# Fitting a helical minibinder to GDP-mannose pyrophosphatase

The binder covers a patch of GDP-mannose pyrophosphatase, from a Planctomycetaceae bacterium, where a helix lies beside strands and their neighboring loops. This surface offers nonpolar side chains for packing, backbone groups for hydrogen bonding, and several charges. All structures and outcomes described here are a model's predictions, plausible but untested by experiment.

Target sequence: MSKSPDLNVIARGRFVRLVNDNGWEYAERERGHDVVAIVAVTDQDELILTEQYRPAVKRRVIDIPAGLAGDTEDFDGESSATAAARELEEETGYIATSFRELCTVPTSPGLTSETVTIYLAEGLTKHGEGGGDESESIVVHTVALHKLAVWLRARERESMLIDPKVFAGVWLREQAVDSSKSCDPVEE

Starting binder, 67 residues: SRRRREELERELKYLIENLEAAIYLLKRVIEKAKREGPTEQSIRLIKILIRRIRELIIQIIEVLRRM

Backbone model:
Amino acid sequence: MSKSPDLNVIARGRFVRLVNDNGWEYAERERGHDVVAIVAVTDQDELILTEQYRPAVKRRVIDIPAGLAGDTEDFDGESSATAAARELEEETGYIATSFRELCTVPTSPGLTSETVTIYLAEGLTKHGEGGGDESESIVVHTVALHKLAVWLRARERESMLIDPKVFAGVWLREQAVDSSKSCDPVEE
Amino acid sequence: SRRRREELERELKYLIENLEAAIYLLKRVIEKAKREGPTEQSIRLIKILIRRIRELIIQIIEVLRRM
């Protein structure tokens, strides 16, 4: 039997703990839920983004929709694609008809064990308001992909930060879309 | 061949997961329509999701026939 979890725990909060792993200190979630994030693009090539205040950086942050898979024990059998569908609808009000896993990436592996699985969502229809609790100020943006760079620079002039998942998500989508649109000229 | 079967199994997994997601979303739209009354948009969305579910089921059957 390897070490018990408590042998490596330096500090413990309600949701996060600080651990020492053979001399390396980092944060882990108390509950080991998968994290999903969604690159959601409308039929008009518009990217769905979120804006919210993040206490850890004390700034408003532009991101793609993201959340924990299986937030409650009642969803233990929930697939990651269903979690992506749920998070997208809850945060943005959008319903998508197609979800494709693109990859899993770390968030900040020098500080935390967190990874995020990024999904591409397509076939979007706005169904509800999304946005969560209004006191938490989650704002949903719909931005044409060809205007995205200019739009993001404007948000930075307003002293907002851009989460890396925005850049990674757009790049990953471009790779996936290019592959499916190119005629597979060879290997069958 | 084994590589062909593995590709079909991956495709089947993708299709099943998307079927699960589509069913979940359909239930959400129906529940909202029941609670708040249907709208032209909610009816359209129900039709879209039903069509998608049918499409996914057809694709699943096709993959199973090739296995």

The binder's first helix faces the target helix, from A81 to E90, and the target strand, from I95 to R100. Its second helix meets the same strand and target T125, K126 and H127. Every mutation is made in the binder, and each variant is compared with its parent, the best design up to that point.

## The target strand and the helix beside it

We begin with R to Y at position 52. The arginine lies against target T97 and hydrogen bonds to its backbone. Predicted binding strength for this variant is lower than for the parent. Tyrosine keeps both interactions, but binder E17 loses touch with target S79, and binder A21 with target F99. The cost may therefore come from a shift in how the whole binder sits.

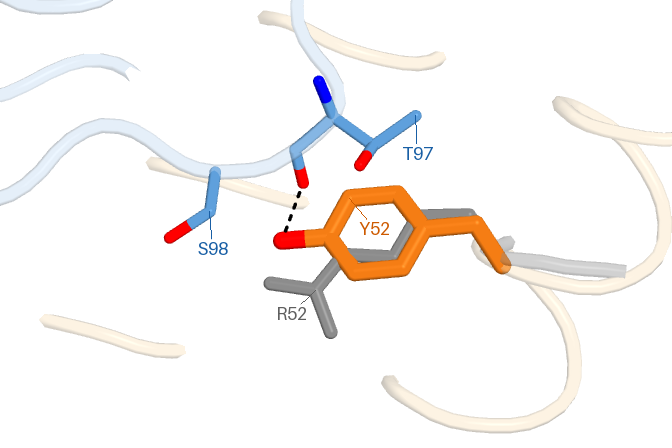
R to Y at position 52, with the old side chain in gray, the new one in orange, and target T97 and S98 in blue. These views use one predicted model apiece and draw its polar contacts as dashes; a bond that most other predictions lack is treated as absent in the text.

The next variant combines N to H at position 18, E to D at 20, Y to E at 24 and L to Q at 25. In the parent, N18 hydrogen bonds to the backbone of target F99 and E20 to target S79. Binder Y24 rests on target T82 and R86, and L25 on target A85, I95 and F99.

In the model, this variant engages the target far less strongly than the parent does. It has no reliable placement, so its contacts cannot be read. Putting polar groups on a nonpolar patch is a plausible cause, although no single mutation can be blamed.

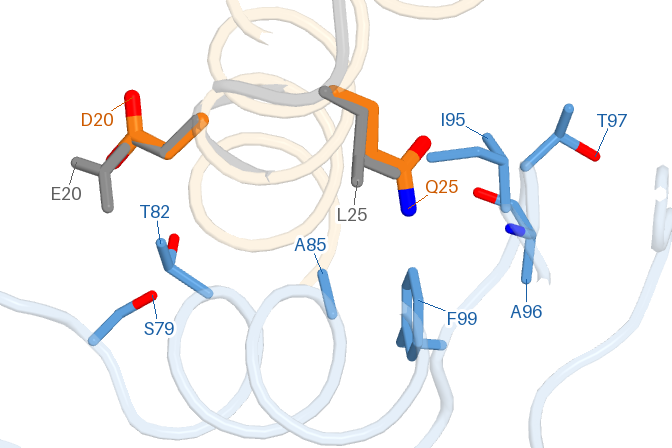
L to Q at position 25 and E to D at 20, overlaid on the parent's pose, near target S79, T82, A85, I95 and F99.

Now consider L to I at position 25 alone, again over target A85, I95 and F99. The model suggests that this mutation diminishes binding. Isoleucine still meets A85 and I95 but misses F99, and binder E17, A21 and L49 also lose contacts. The two side chains are isomers, so shape is the likely issue: isoleucine branches closer to the backbone and fills the space differently.

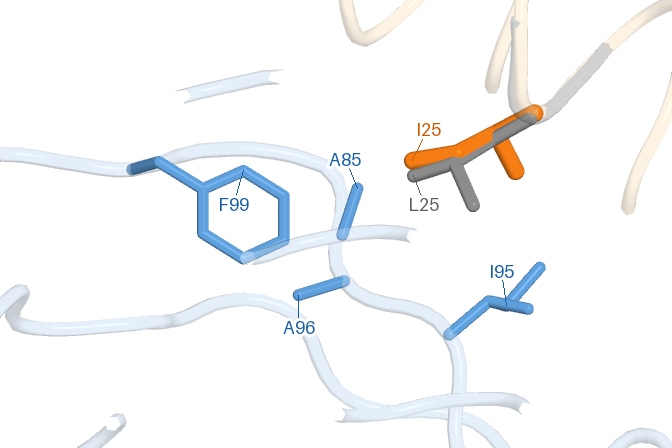
L to I at position 25, with target A85, I95, A96 and F99.

Another variant brings together E to Y at position 20, A to S at 21, Y to F at 24 and L to Y at 25. The alanine touches target F99, and the other three span target S79, T82, A85, R86, I95 and F99. Once these mutations are introduced, the design is expected to be a much weaker binder, and it finds no dependable pose. A bulky tyrosine may crowd the leucine's site, but the other changes could contribute too.

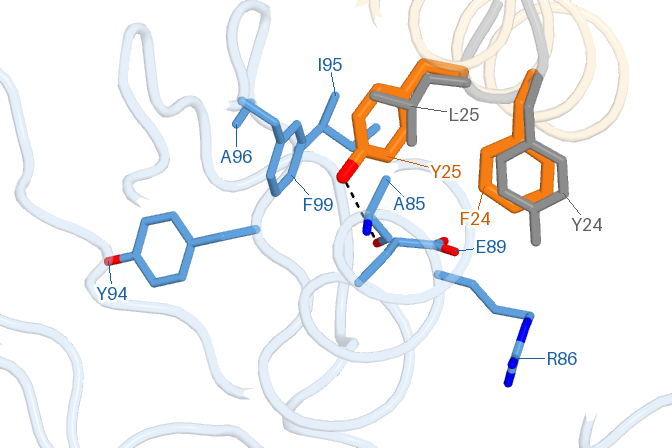
L to Y at position 25 and Y to F at 24, with target A85, R86, E89, I95 and F99.

Take next N to Q at position 18, the residue that hydrogen bonds to the backbone of target F99. Here predicted binding worsens sharply, and the model cannot place the binder with confidence. Glutamine carries the same amide on a chain one carbon longer. A backbone partner has little freedom to move, so this bond probably depends on exact reach.

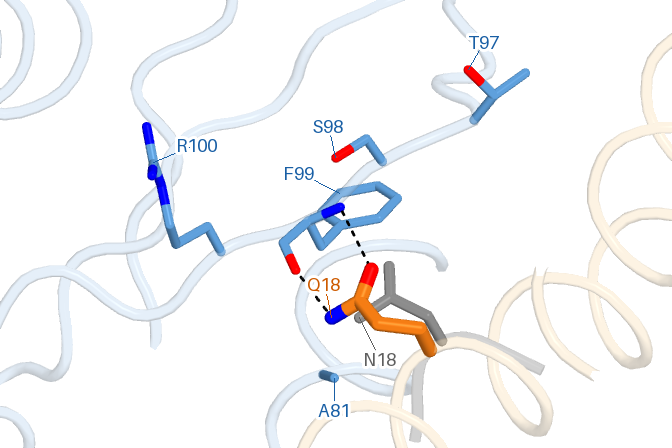
N to Q at position 18, with target A81 and T97 through R100.

## Packing around target I95 and F99

The parent is still the starting design. L to V at position 45 shortens a side chain that contacts target I95, T125 and H127. Computed binding strength is higher than for the parent, and the mutation is carried forward. Valine retains I95 and H127 while giving up T125. The contacts do not explain the gain, though a smaller residue might let the helix settle more comfortably.

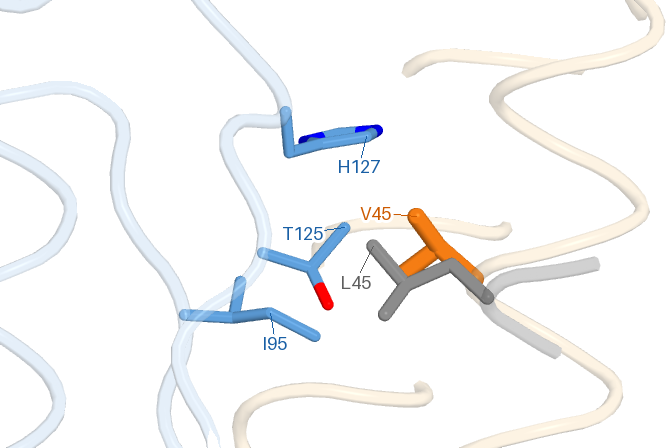
L to V at position 45, with target I95, T125 and H127.

A to M at position 22 replaces an alanine that has no lasting contact with the target. This variant is predicted to engage the target more strongly than the parent does, and it becomes the new parent. Methionine reaches target T97 and F99. Its long, flexible side chain probably buries nonpolar surface that alanine is too short to cover.

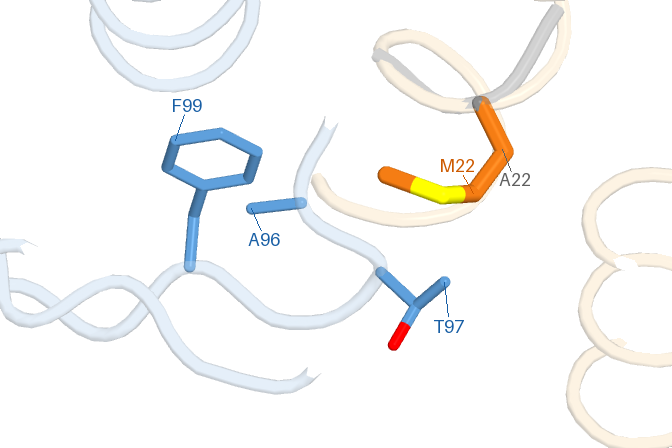
A to M at position 22, with target T97, A96 and F99.

## The rim of the interface

The next variant has Y to E at position 14, E to K at 17, R to K at 28 and I to L at 48. In this parent, Y14 hydrogen bonds to target S98 and leans on target R100, while E17 touches target S79. Binder R28 forms a salt bridge with target E89, and I48 grazes target T97 and T125.

According to the model, the combination likely diminishes binding. Yet binder K17 pairs with target E101, K28 pairs with target E89 and E90, and L48 packs against target T97. Binder E14 only skims target F99 and R100. Losing the tyrosine's interactions may outweigh the new salt bridges, which often contribute little when exposed to water.

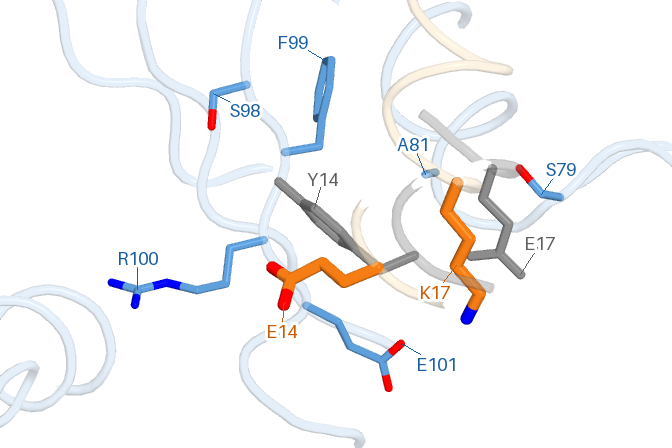
E to K at position 17 and Y to E at 14, with target S79, S98, F99, R100 and E101.

Now we combine Y to M at position 14, E to A at 17, E to Y at 20 and V to L at 45. Binder Y14 and E17 have the contacts just described. In this parent, E20 only brushes target G77, S79 and T82, and V45 sits loosely by target I95, T125 and H127.

With these mutations, the modelled design becomes a weaker binder. Leucine restores fuller packing at position 45, but the other new residues make only faint contact, and binder L49 loses target I95. Both the removal of Y14 and the reversal of the earlier valine gain are plausible causes.

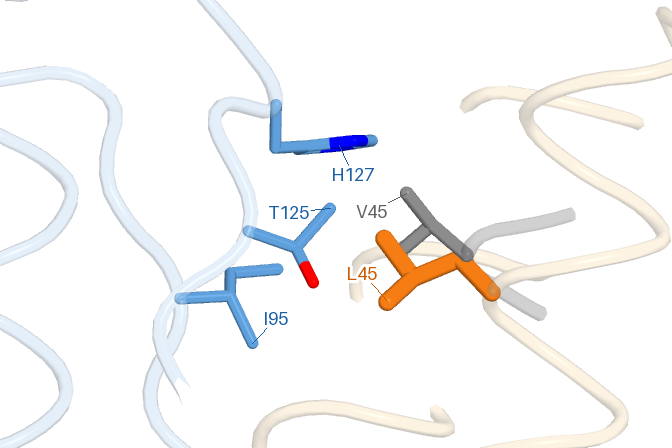
V to L at position 45, with target I95, T125 and H127.

I to N at position 48 alters a residue in light contact with target T97 and T125. The consequence is that predicted binding worsens. Asparagine keeps only a glancing contact with T125. So small a change explains little, although a nonpolar side chain may shield the interface edge, and asparagine is generally less favorable in a helix.

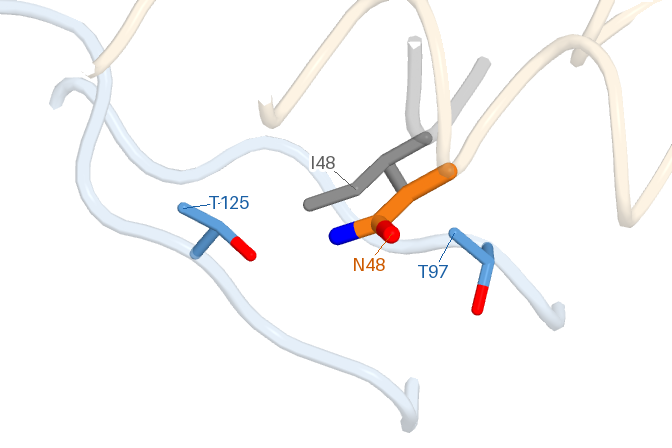
I to N at position 48, with target T97 and T125.

Q to N at position 41 shortens the side chain that hydrogen bonds to the backbone of target K126. Predicted binding strength is about level with the parent, which is retained. Asparagine makes the same bond. This site apparently accommodates either amide length, in contrast to position 18.

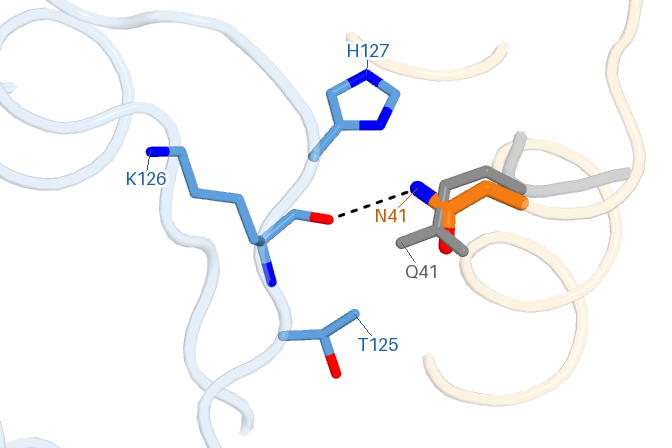
Q to N at position 41, with target T125, K126 and H127.

## Along the target helix and its leading loop

E to I at position 20 removes a charge that sits loosely beside target G77, S79 and T82. In the model, the variant engages the target about as strongly as the parent does, and it is not carried forward. Isoleucine packs against target E78, which suggests an exchange of one modest interaction for another.

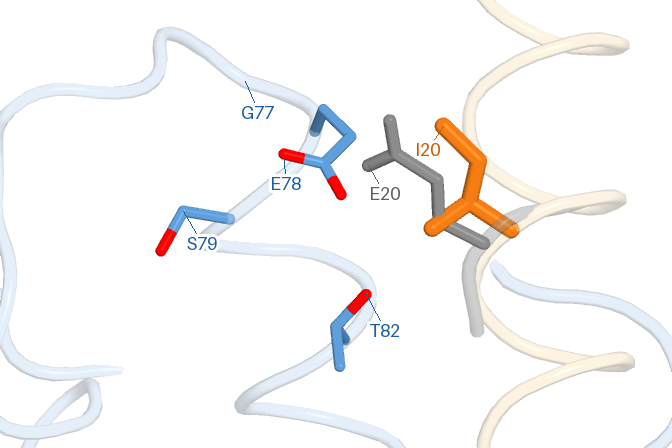
E to I at position 20, with target G77, E78, S79 and T82.

A broader variant has Y to H at position 14, Y to W at 24, L to M at 49 and R to Y at 52. On the target, the original residues contact S98 and R100, T82 and R86, I95, and T97, respectively. The model indicates that binding likely falls a long way, and no trustworthy pose emerges. Tyrosine at 52 is unfavorable alone in the starting design, and tryptophan may be too bulky at 24, but their shares cannot be separated from the rest.

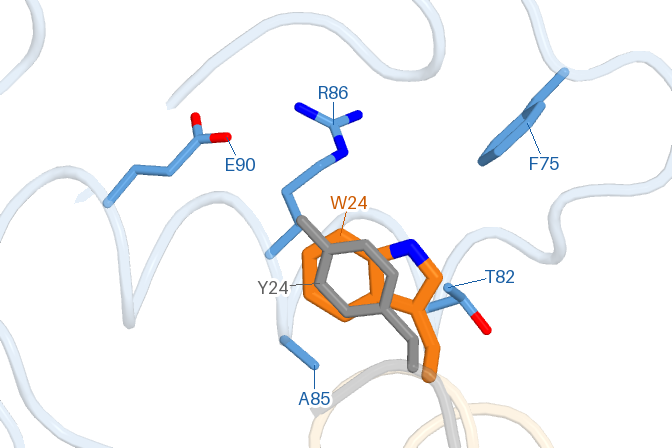
Y to W at position 24, with target F75, T82, A85, R86 and E90.

A to L at position 21 enlarges a residue that, in this parent, just reaches target A81, T82 and A85. With leucine in place, the design is predicted to bind neither appreciably tighter nor weaker, so alanine stays. Leucine packs against target A81, T82 and F99, and binder E17 and I48 gain contacts. However, binder Y24 loses target R86 and binder L49 loses target I95, so the gains and losses may cancel.

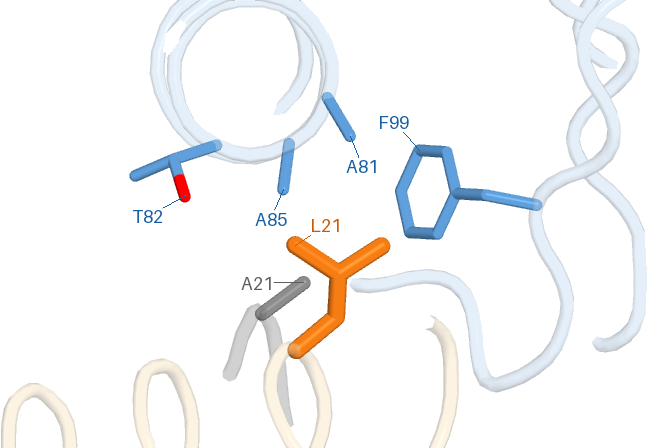
A to L at position 21, with target A81, T82, A85 and F99.

Consider now E to R at position 7, E to D at 17, Y to M at 24 and V to A at 29. Binder E7 has no persistent target contact. Binder E17 touches target S79, Y24 covers target T82 and R86, and V29 meets target H127.

For this set, predicted binding improves, and all four mutations are kept. Binder M24 adds target A85 to the tyrosine's contacts, and binder R28 now bridges to target E90 as well as E89. Binder D17 and A29 make only slight contact, and R7 still makes no steady contact. A slimmer, flexible residue at 24 may fit the helix better and give R28 room, but no variant isolates that effect.

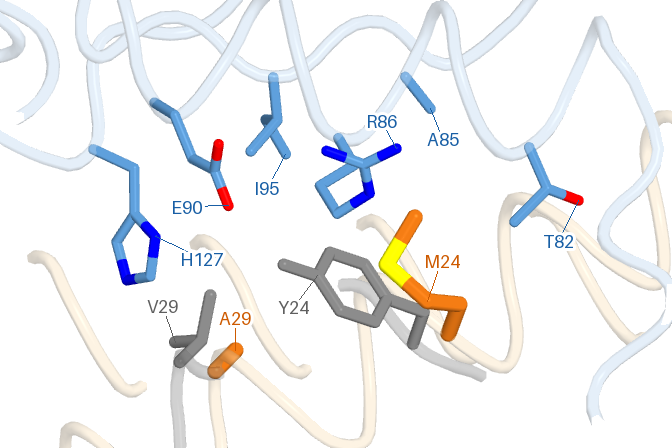
Y to M at position 24 and V to A at 29, with target T82, A85, R86, E90, I95 and H127.

## The interface as a whole

This last variant is the best design overall, and it is predicted to bind far better than the start, with a confidently modelled interface. It carries R7, D17, M22, M24, A29 and V45.

Final binder: SRRRRERLERELKYLIDNLEAMIMLLKRAIEKAKREGPTEQSIRVIKILIRRIRELIIQIIEVLRRM

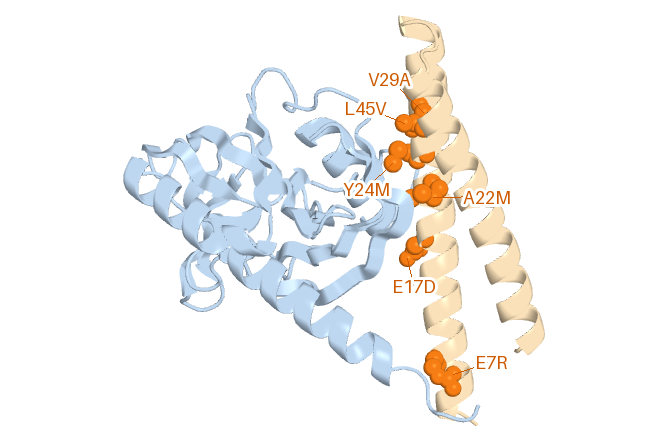
The whole final complex, with the target in pale blue, the binder in pale orange, and side chains that differ from the start as orange spheres.

The predictions favor a nonpolar center fitted to target A85, I95 and F99. On the binder, this means leucine at 25 and methionine at 22, with L49 also resting on target I95. Compact valine is preferred to leucine at 45, and isoleucine to asparagine at 48. Methionine at 24 is supported only as part of a combination.

Around that center, the favored design hydrogen bonds to the target backbone through asparagine at 18, arginine at 52 and an amide of either length at 41. It also keeps tyrosine at 14 against target S98 and R100, and arginine at 28 facing target E89 and E90. Positions 20 and 21 tolerate isoleucine and leucine, respectively, without clear benefit.

The predictions argue against lengthening N18, changing the branching of L25, or placing tyrosine at 52. Combinations that replace Y14 or put polar or aromatic residues at 25 also fare poorly. Extra contacts alone are an unreliable guide, so judge each new side chain by what happens across the whole interface.